Researcher: A phenylalanine on a strand of the pilus assembly protein PilZ, from Pseudomonadota, sits at the centre of this nanobody's modelled site.

The target is: MIDNKRRHPRLKHRAKIRMTVPASAVAVVVDMRDFSETGLFLLCANELIPPIGAVVEVQTTEFDDAPIQTAIVVRVEPDVGFGLEFAAR

The starting binder is: QVQLQESGGGLVQPGGSLRLSCAASGFTFSTAILSWVRQAPGEGREWVSRIMLTLDMRYYADSVKGRFTIARDNVKNTLYLLMDSLKSDDTAVYYCARQLGASDDNDIYDYWGQGTQVTVSS

Co-folded model of the target and the binder:
Amino acid sequence: MIDNKRRHPRLKHRAKIRMTVPASAVAVVVDMRDFSETGLFLLCANELIPPIGAVVEVQTTEFDDAPIQTAIVVRVEPDVGFGLEFAAR
Amino acid sequence: QVQLQESGGGLVQPGGSLRLSCAASGFTFSTAILSWVRQAPGEGREWVSRIMLTLDMRYYADSVKGRFTIARDNVKNTLYLLMDSLKSDDTAVYYCARQLGASDDNDIYDYWGQGTQVTVSS
Repeated sequence: MIDNKRRHPRLKHRAKIRMTVPASAVAVVVDMRDFSETGLFLLCANELIPPIGAVVEVQTTEFDDAPIQTAIVVRVEPDVGFGLEFAAR
Repeated sequence: QVQLQESGGGLVQPGGSLRLSCAASGFTFSTAILSWVRQAPGEGREWVSRIMLTLDMRYYADSVKGRFTIARDNVKNTLYLLMDSLKSDDTAVYYCARQLGASDDNDIYDYWGQGTQVTVSS
């Protein structure tokens, strides 16, 4: 073992993320492809992708009382998903 | 200076339990990505568990799932690994590591603790 597993389908860091758009009260559950200390990349259909600059809230669905984190859409990859940067408070 | 200091290792019988601790300093704990990685004698390093503290997302290697629990105390800036139902295959040096990110391609660790020895023998 030198690095953790890498395979197809490659959702090894996958979590189900509840993403809410506070302005519309719309909530969806999507898969996370990857993450860093500063952000996430989420997989979703084009119709669910918020515009760049949108403020969203994200929360893992693994635990009921998991923290809710505000983030900003900074990148869109059509037919794949979108990237978020976590907002400072 | 980033510091990670592991403790809590020891000798235990199969079926036993241990709690490892990793005291962290020199960085913002509450937004970090932290992992437990172990190395058995003569083997490479094997990732065990990860927590992404911003979202409290927790991951486990298949070999430990259901037996190990990653936890933390944000007040004490301490990461834990609660190990139950220990097996001889769990014998290793356990490292706490800070991670820059995780993707399909690679995990990148930028700081490592000194490690703590866990020995499971009958």

Modeller: That is target F35, numbering sequentially along each chain. The structures and binding outcomes here are all computer predictions, not measurements.

Researcher: In the binder's CDR3, D104 rests against target R10. What is D104->E likely to do to binding?

Modeller: Likely nothing, by prediction, so D104 stays. Glutamate only grazes R10, but it keeps the negative charge, which may matter more than reach.

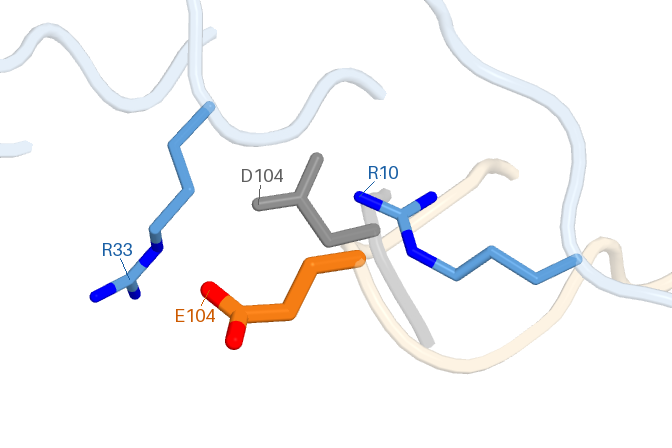
D104->E near target R10 and R33, with the old side chain gray, the new one orange and target residues blue. Only one of the repeated predictions is pictured each time, with dashes for its possible hydrogen bonds; the text follows the consensus of the predictions, so the two can differ.

Researcher: CDR3's D107 brushes target N4. Is complex formation favoured or disfavoured by D107->T?

Modeller: Disfavoured, the model predicts. This candidate has no reliable pose, so the idea that aspartate's charge suits the target's basic N-terminal stretch is only an inference.

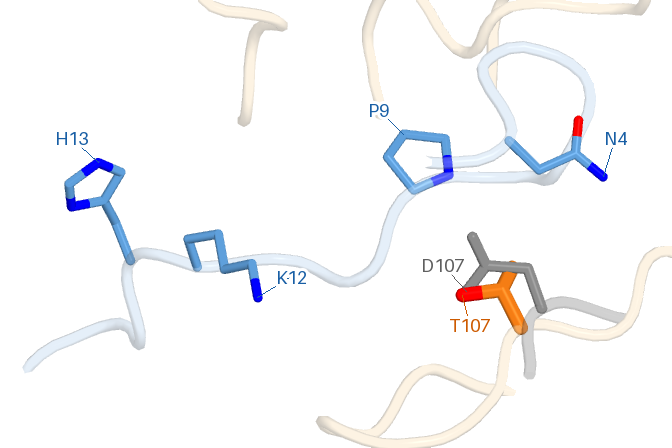
D107->T with target N4, P9, K12 and H13.

Researcher: CDR2's T54 lies against target Q69 and F86. Does T54->A improve binding, or is it a liability?

Modeller: Neither; it is predicted neutral, and T54 stays. The pose shifts, and alanine keeps F86 but loses Q69, suggesting that threonine's extra atoms add little.

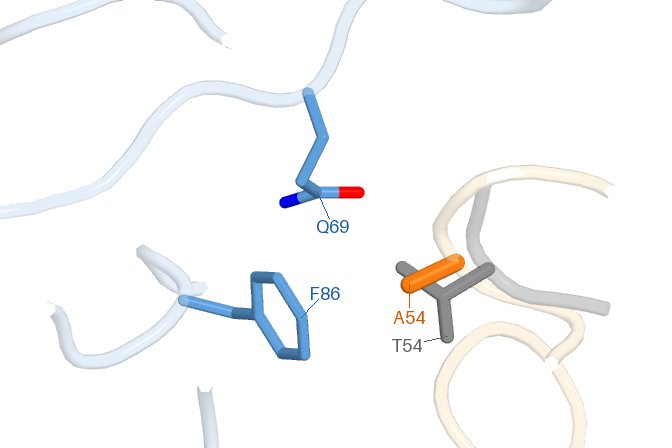
T54->A with target Q69 and F86.

Researcher: Its neighbour L55 nestles among target L40, V58, Q69 and F86. Is the L55->I candidate predicted to be the better binder?

Modeller: No, predicted comparable, so leucine remains. Isoleucine holds only Q69 and F86, but the binder resettles and gains contacts elsewhere, including its Q99 against target F35, which may compensate.

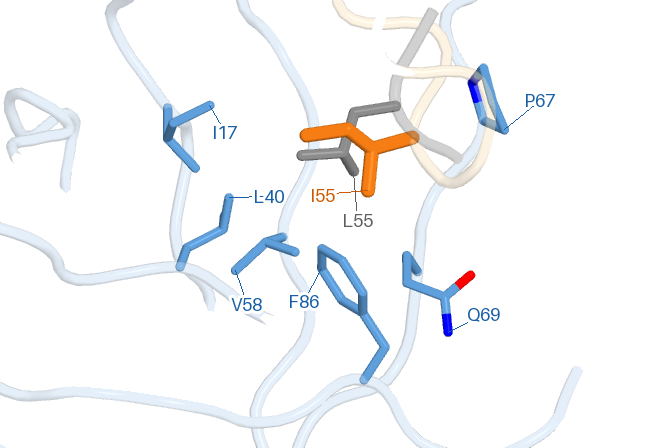
L55->I with target L40, V58, Q69 and F86.

Researcher: CDR3's N106 grazes target R6. If N106->F went into the binder, would the complex be more or less stable?

Modeller: More stable, by prediction, and this becomes the running best. In a shifted pose, phenylalanine lies against target R7, while binder A102 gains target R10. Aromatic rings pack well along arginine side chains, which may explain the gain.

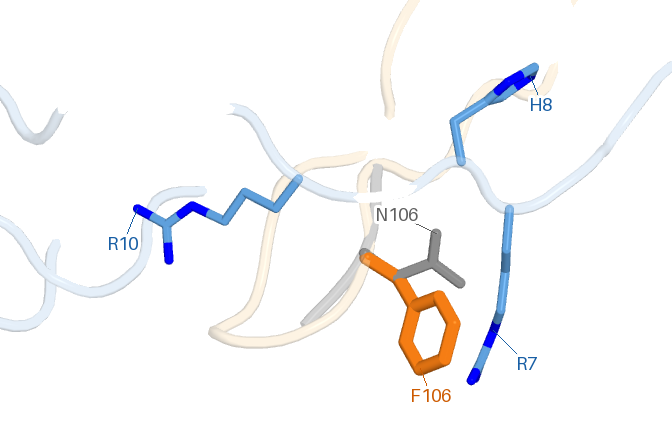
N106->F with target R7, H8 and R10.

Researcher: CDR3's Y111 makes no lasting contact with the target. Imagine a candidate differing from the running best only by Y111->K. How would its affinity compare?

Modeller: Predicted affinity is roughly unchanged, and tyrosine stays. Lysine finds no steady partner either, so the position probably lies outside the interface.

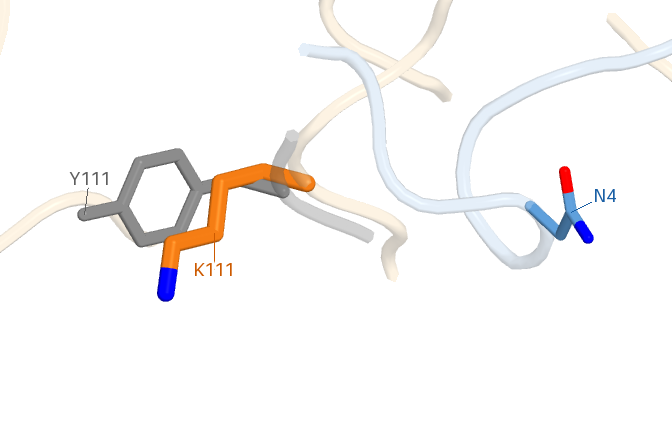
Y111->K with target N4.

Researcher: CDR2's Y59 now sits against target A15. What is Y59->M likely to do to binding?

Modeller: It is predicted to enhance it, and joins N106->F in the running best. Methionine reaches target F35, while binder M57 takes up A15. A flexible, nonpolar chain may fit this patch better than a rigid ring.

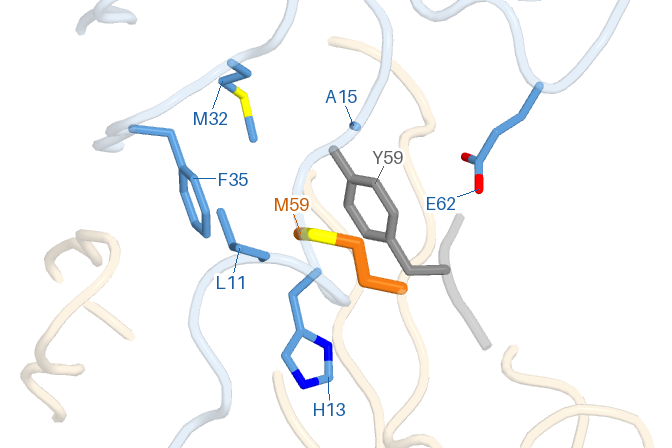
Y59->M with target H13, A15, M32 and F35.

Researcher: CDR3's Q99 lightly touches target E37. Is complex formation favoured or disfavoured by Q99->Y?

Modeller: Disfavoured in the prediction. Tyrosine meets target F35, but binder A102 loses its packing and backbone hydrogen bond there, and binder D104 loses a salt bridge to target R14. The ring seems to displace more useful interactions than it adds.

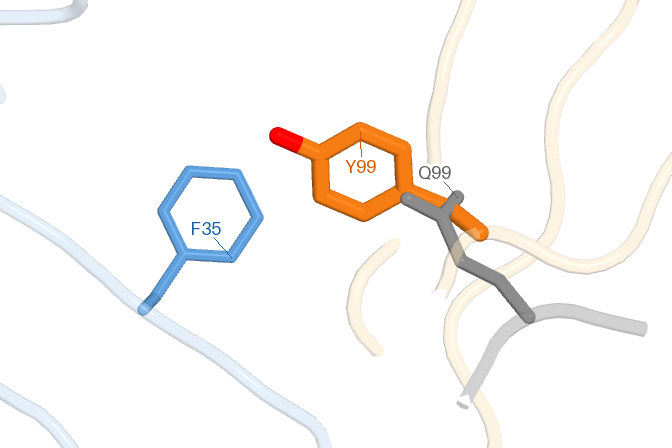
Q99->Y with target F35.

Researcher: CDR3's I108 has no consistent target partner. Would I108->E make the complex more or less stable?

Modeller: Less stable, as computed. Glutamate finds no partner either, but the pose moves and the salt bridge from binder D104 to target R14 disappears. The cost may be indirect, through another charge in an already acidic loop.

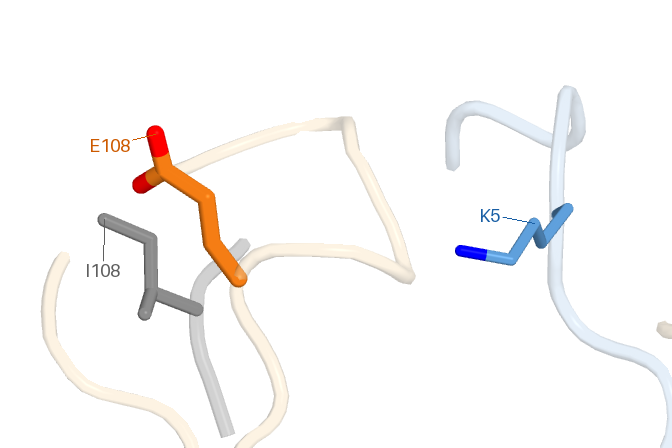
I108->E with target K5.

Researcher: Binder A102 lies against target F35, and their backbones share a hydrogen bond. With A102->W as the only mutation to the running best, how would affinity compare?

Modeller: Predicted affinity is far lower. Both interactions survive, so those contacts don't explain the drop. The pose does shift, perhaps to accommodate the bulky indole.

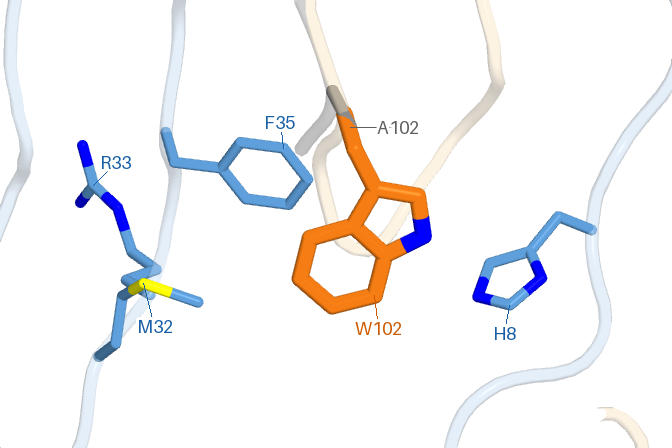
A102->W with target H8, M32, R33 and F35.

Researcher: In CDR1, A32 just reaches target E37. What is A32->N likely to do to binding?

Modeller: It is expected to diminish it. Asparagine still only skims E37, and binder M57 loses target A15, but the contacts offer no clear cause.

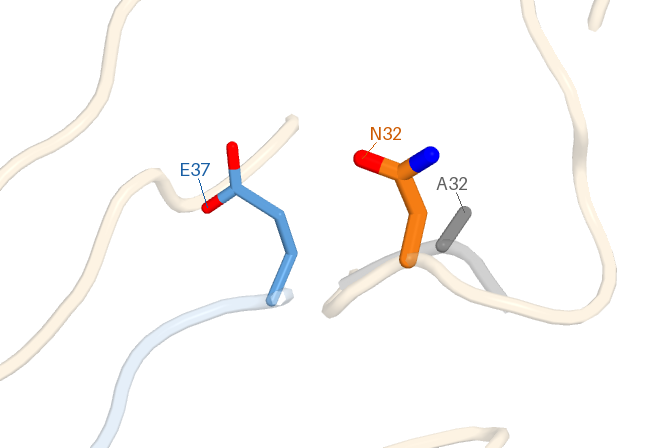
A32->N with target E37.

Researcher: CDR2's D56 leans on target P67. Does D56->G favour or disfavour complex formation?

Modeller: It is predicted to disfavour it. Glycine merely brushes target F63 and P67, and binder M52 loses target L40. Removing the side chain probably costs packing and may loosen the loop.

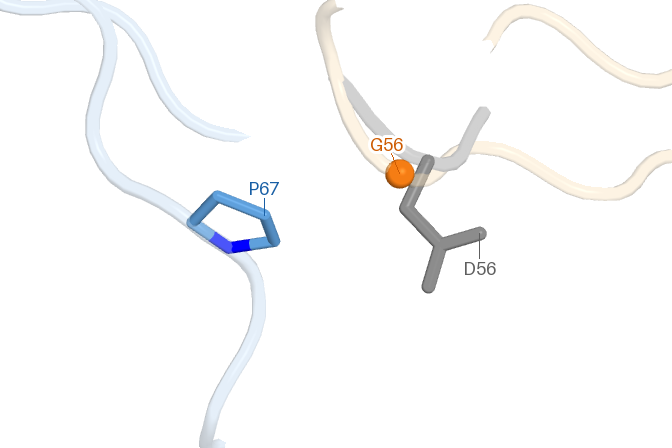
D56->G with target P67.

Researcher: Binder D107 now grazes target R6 and H8. Does D107->Y improve binding, or is it a liability?

Modeller: It is a large predicted liability. The pose changes, and tyrosine makes only glancing contact with target R6 and R10. Threonine also fared worse, so losing the negative charge near these arginines is a plausible shared cause.

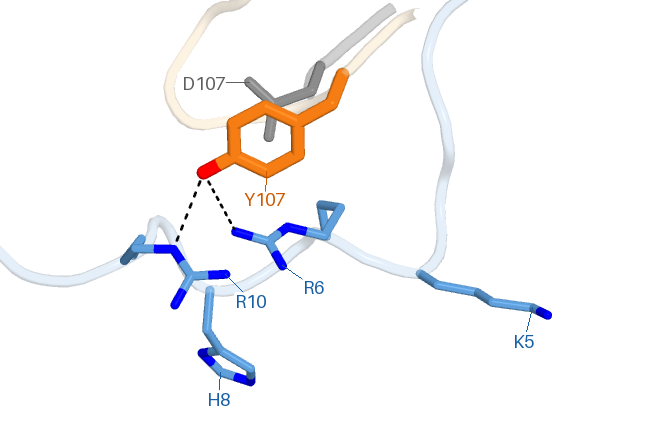
D107->Y with target K5, R6, H8 and R10.

Researcher: CDR3's G101 skims target F35 and S36. Is the G101->Q candidate predicted to bind better?

Modeller: No, predicted comparable, and glycine stays. Glutamine only brushes F35, which binder M57 now also contacts. There seems to be room for a side chain but little for it to grip.

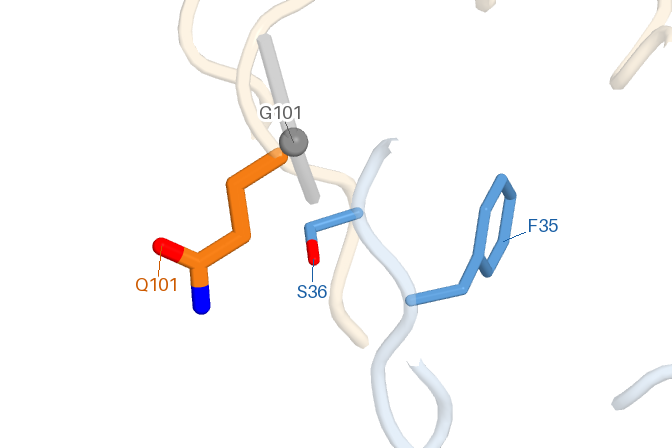
G101->Q with target F35 and S36.

Researcher: CDR1's I33 lies across target F35, S36 and E37. With I33->K, would the complex be more or less stable?

Modeller: Far less stable, by prediction, and the binder can no longer be placed reliably. Lysine might look like a partner for E37, but branched, nonpolar packing probably matters more here.

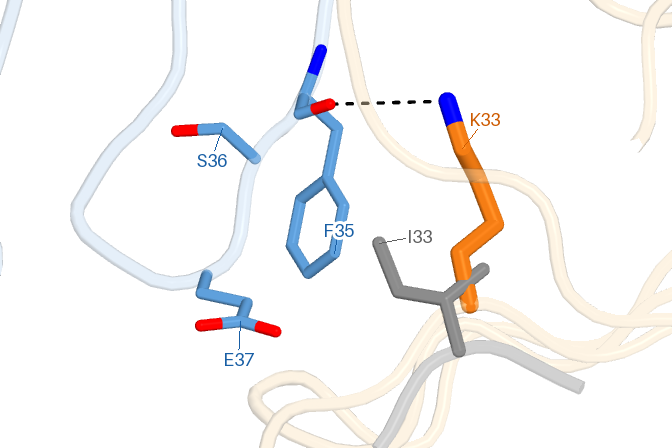
I33->K with target F35, S36 and E37.

Researcher: CDR2's M57 contacts target A15, M32 and T60. Imagine the running best with only M57->L changed. How would its affinity compare?

Modeller: Predicted affinity is higher, and the mutation is kept. Leucine holds the same partners, perhaps fitting them more snugly with less flexibility. Binder D105 also gains a backbone hydrogen bond to target R10, while binder M52 trades target L40 and F86 for M32.

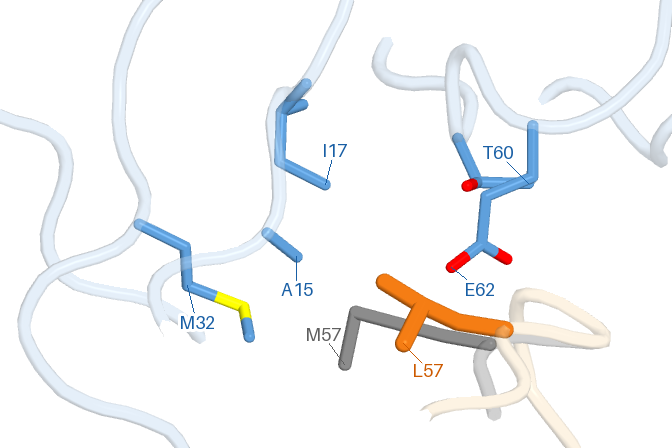
M57->L with target A15, I17, M32, T60 and E62.

Researcher: Which candidate is best overall?

Modeller: The one carrying N106->F + Y59->M + M57->L. It is predicted to bind far better than the start, with moderate confidence in the modelled interface.

Its sequence is: QVQLQESGGGLVQPGGSLRLSCAASGFTFSTAILSWVRQAPGEGREWVSRIMLTLDLRMYADSVKGRFTIARDNVKNTLYLLMDSLKSDDTAVYYCARQLGASDDFDIYDYWGQGTQVTVSS

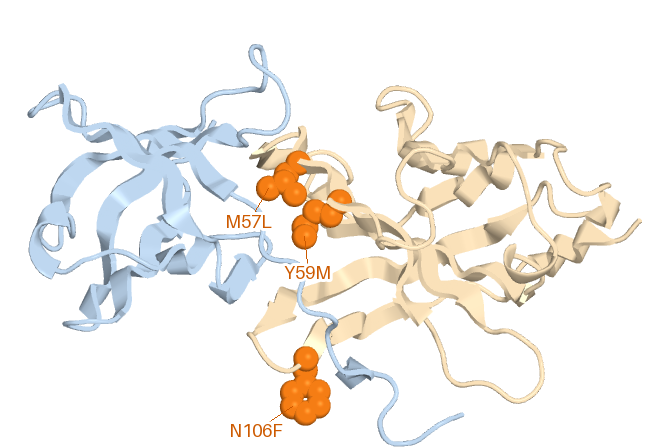
The final complex, with the target pale blue, the binder pale orange and side chains that differ from the start as orange spheres.

Researcher: What does this target want from a binder?

Modeller: The predictions favour close packing around target F35, supplied by binder I33, R50, M52, Q99 and A102. They prefer a nonpolar side chain at 33 and a small one at 102, whose backbone bonds to F35. Alongside, leucine at binder 57 and methionine at 59 cover target H13, A15, M32 and T60 in the final pose, while binder 54 and 55 tolerate modest changes against target Q69 and F86.

For the target's basic N-terminal stretch, they favour an aromatic ring at binder 106 and aspartate at 107, in a CDR3 that makes backbone hydrogen bonds to target R6, H8 and R10 and a salt bridge from its D104 to target R14. In the binder, they argue against lysine at 33, large rings at 99 or 102, losing the acid at 107, adding one at 108, glycine at 56 and asparagine at 32.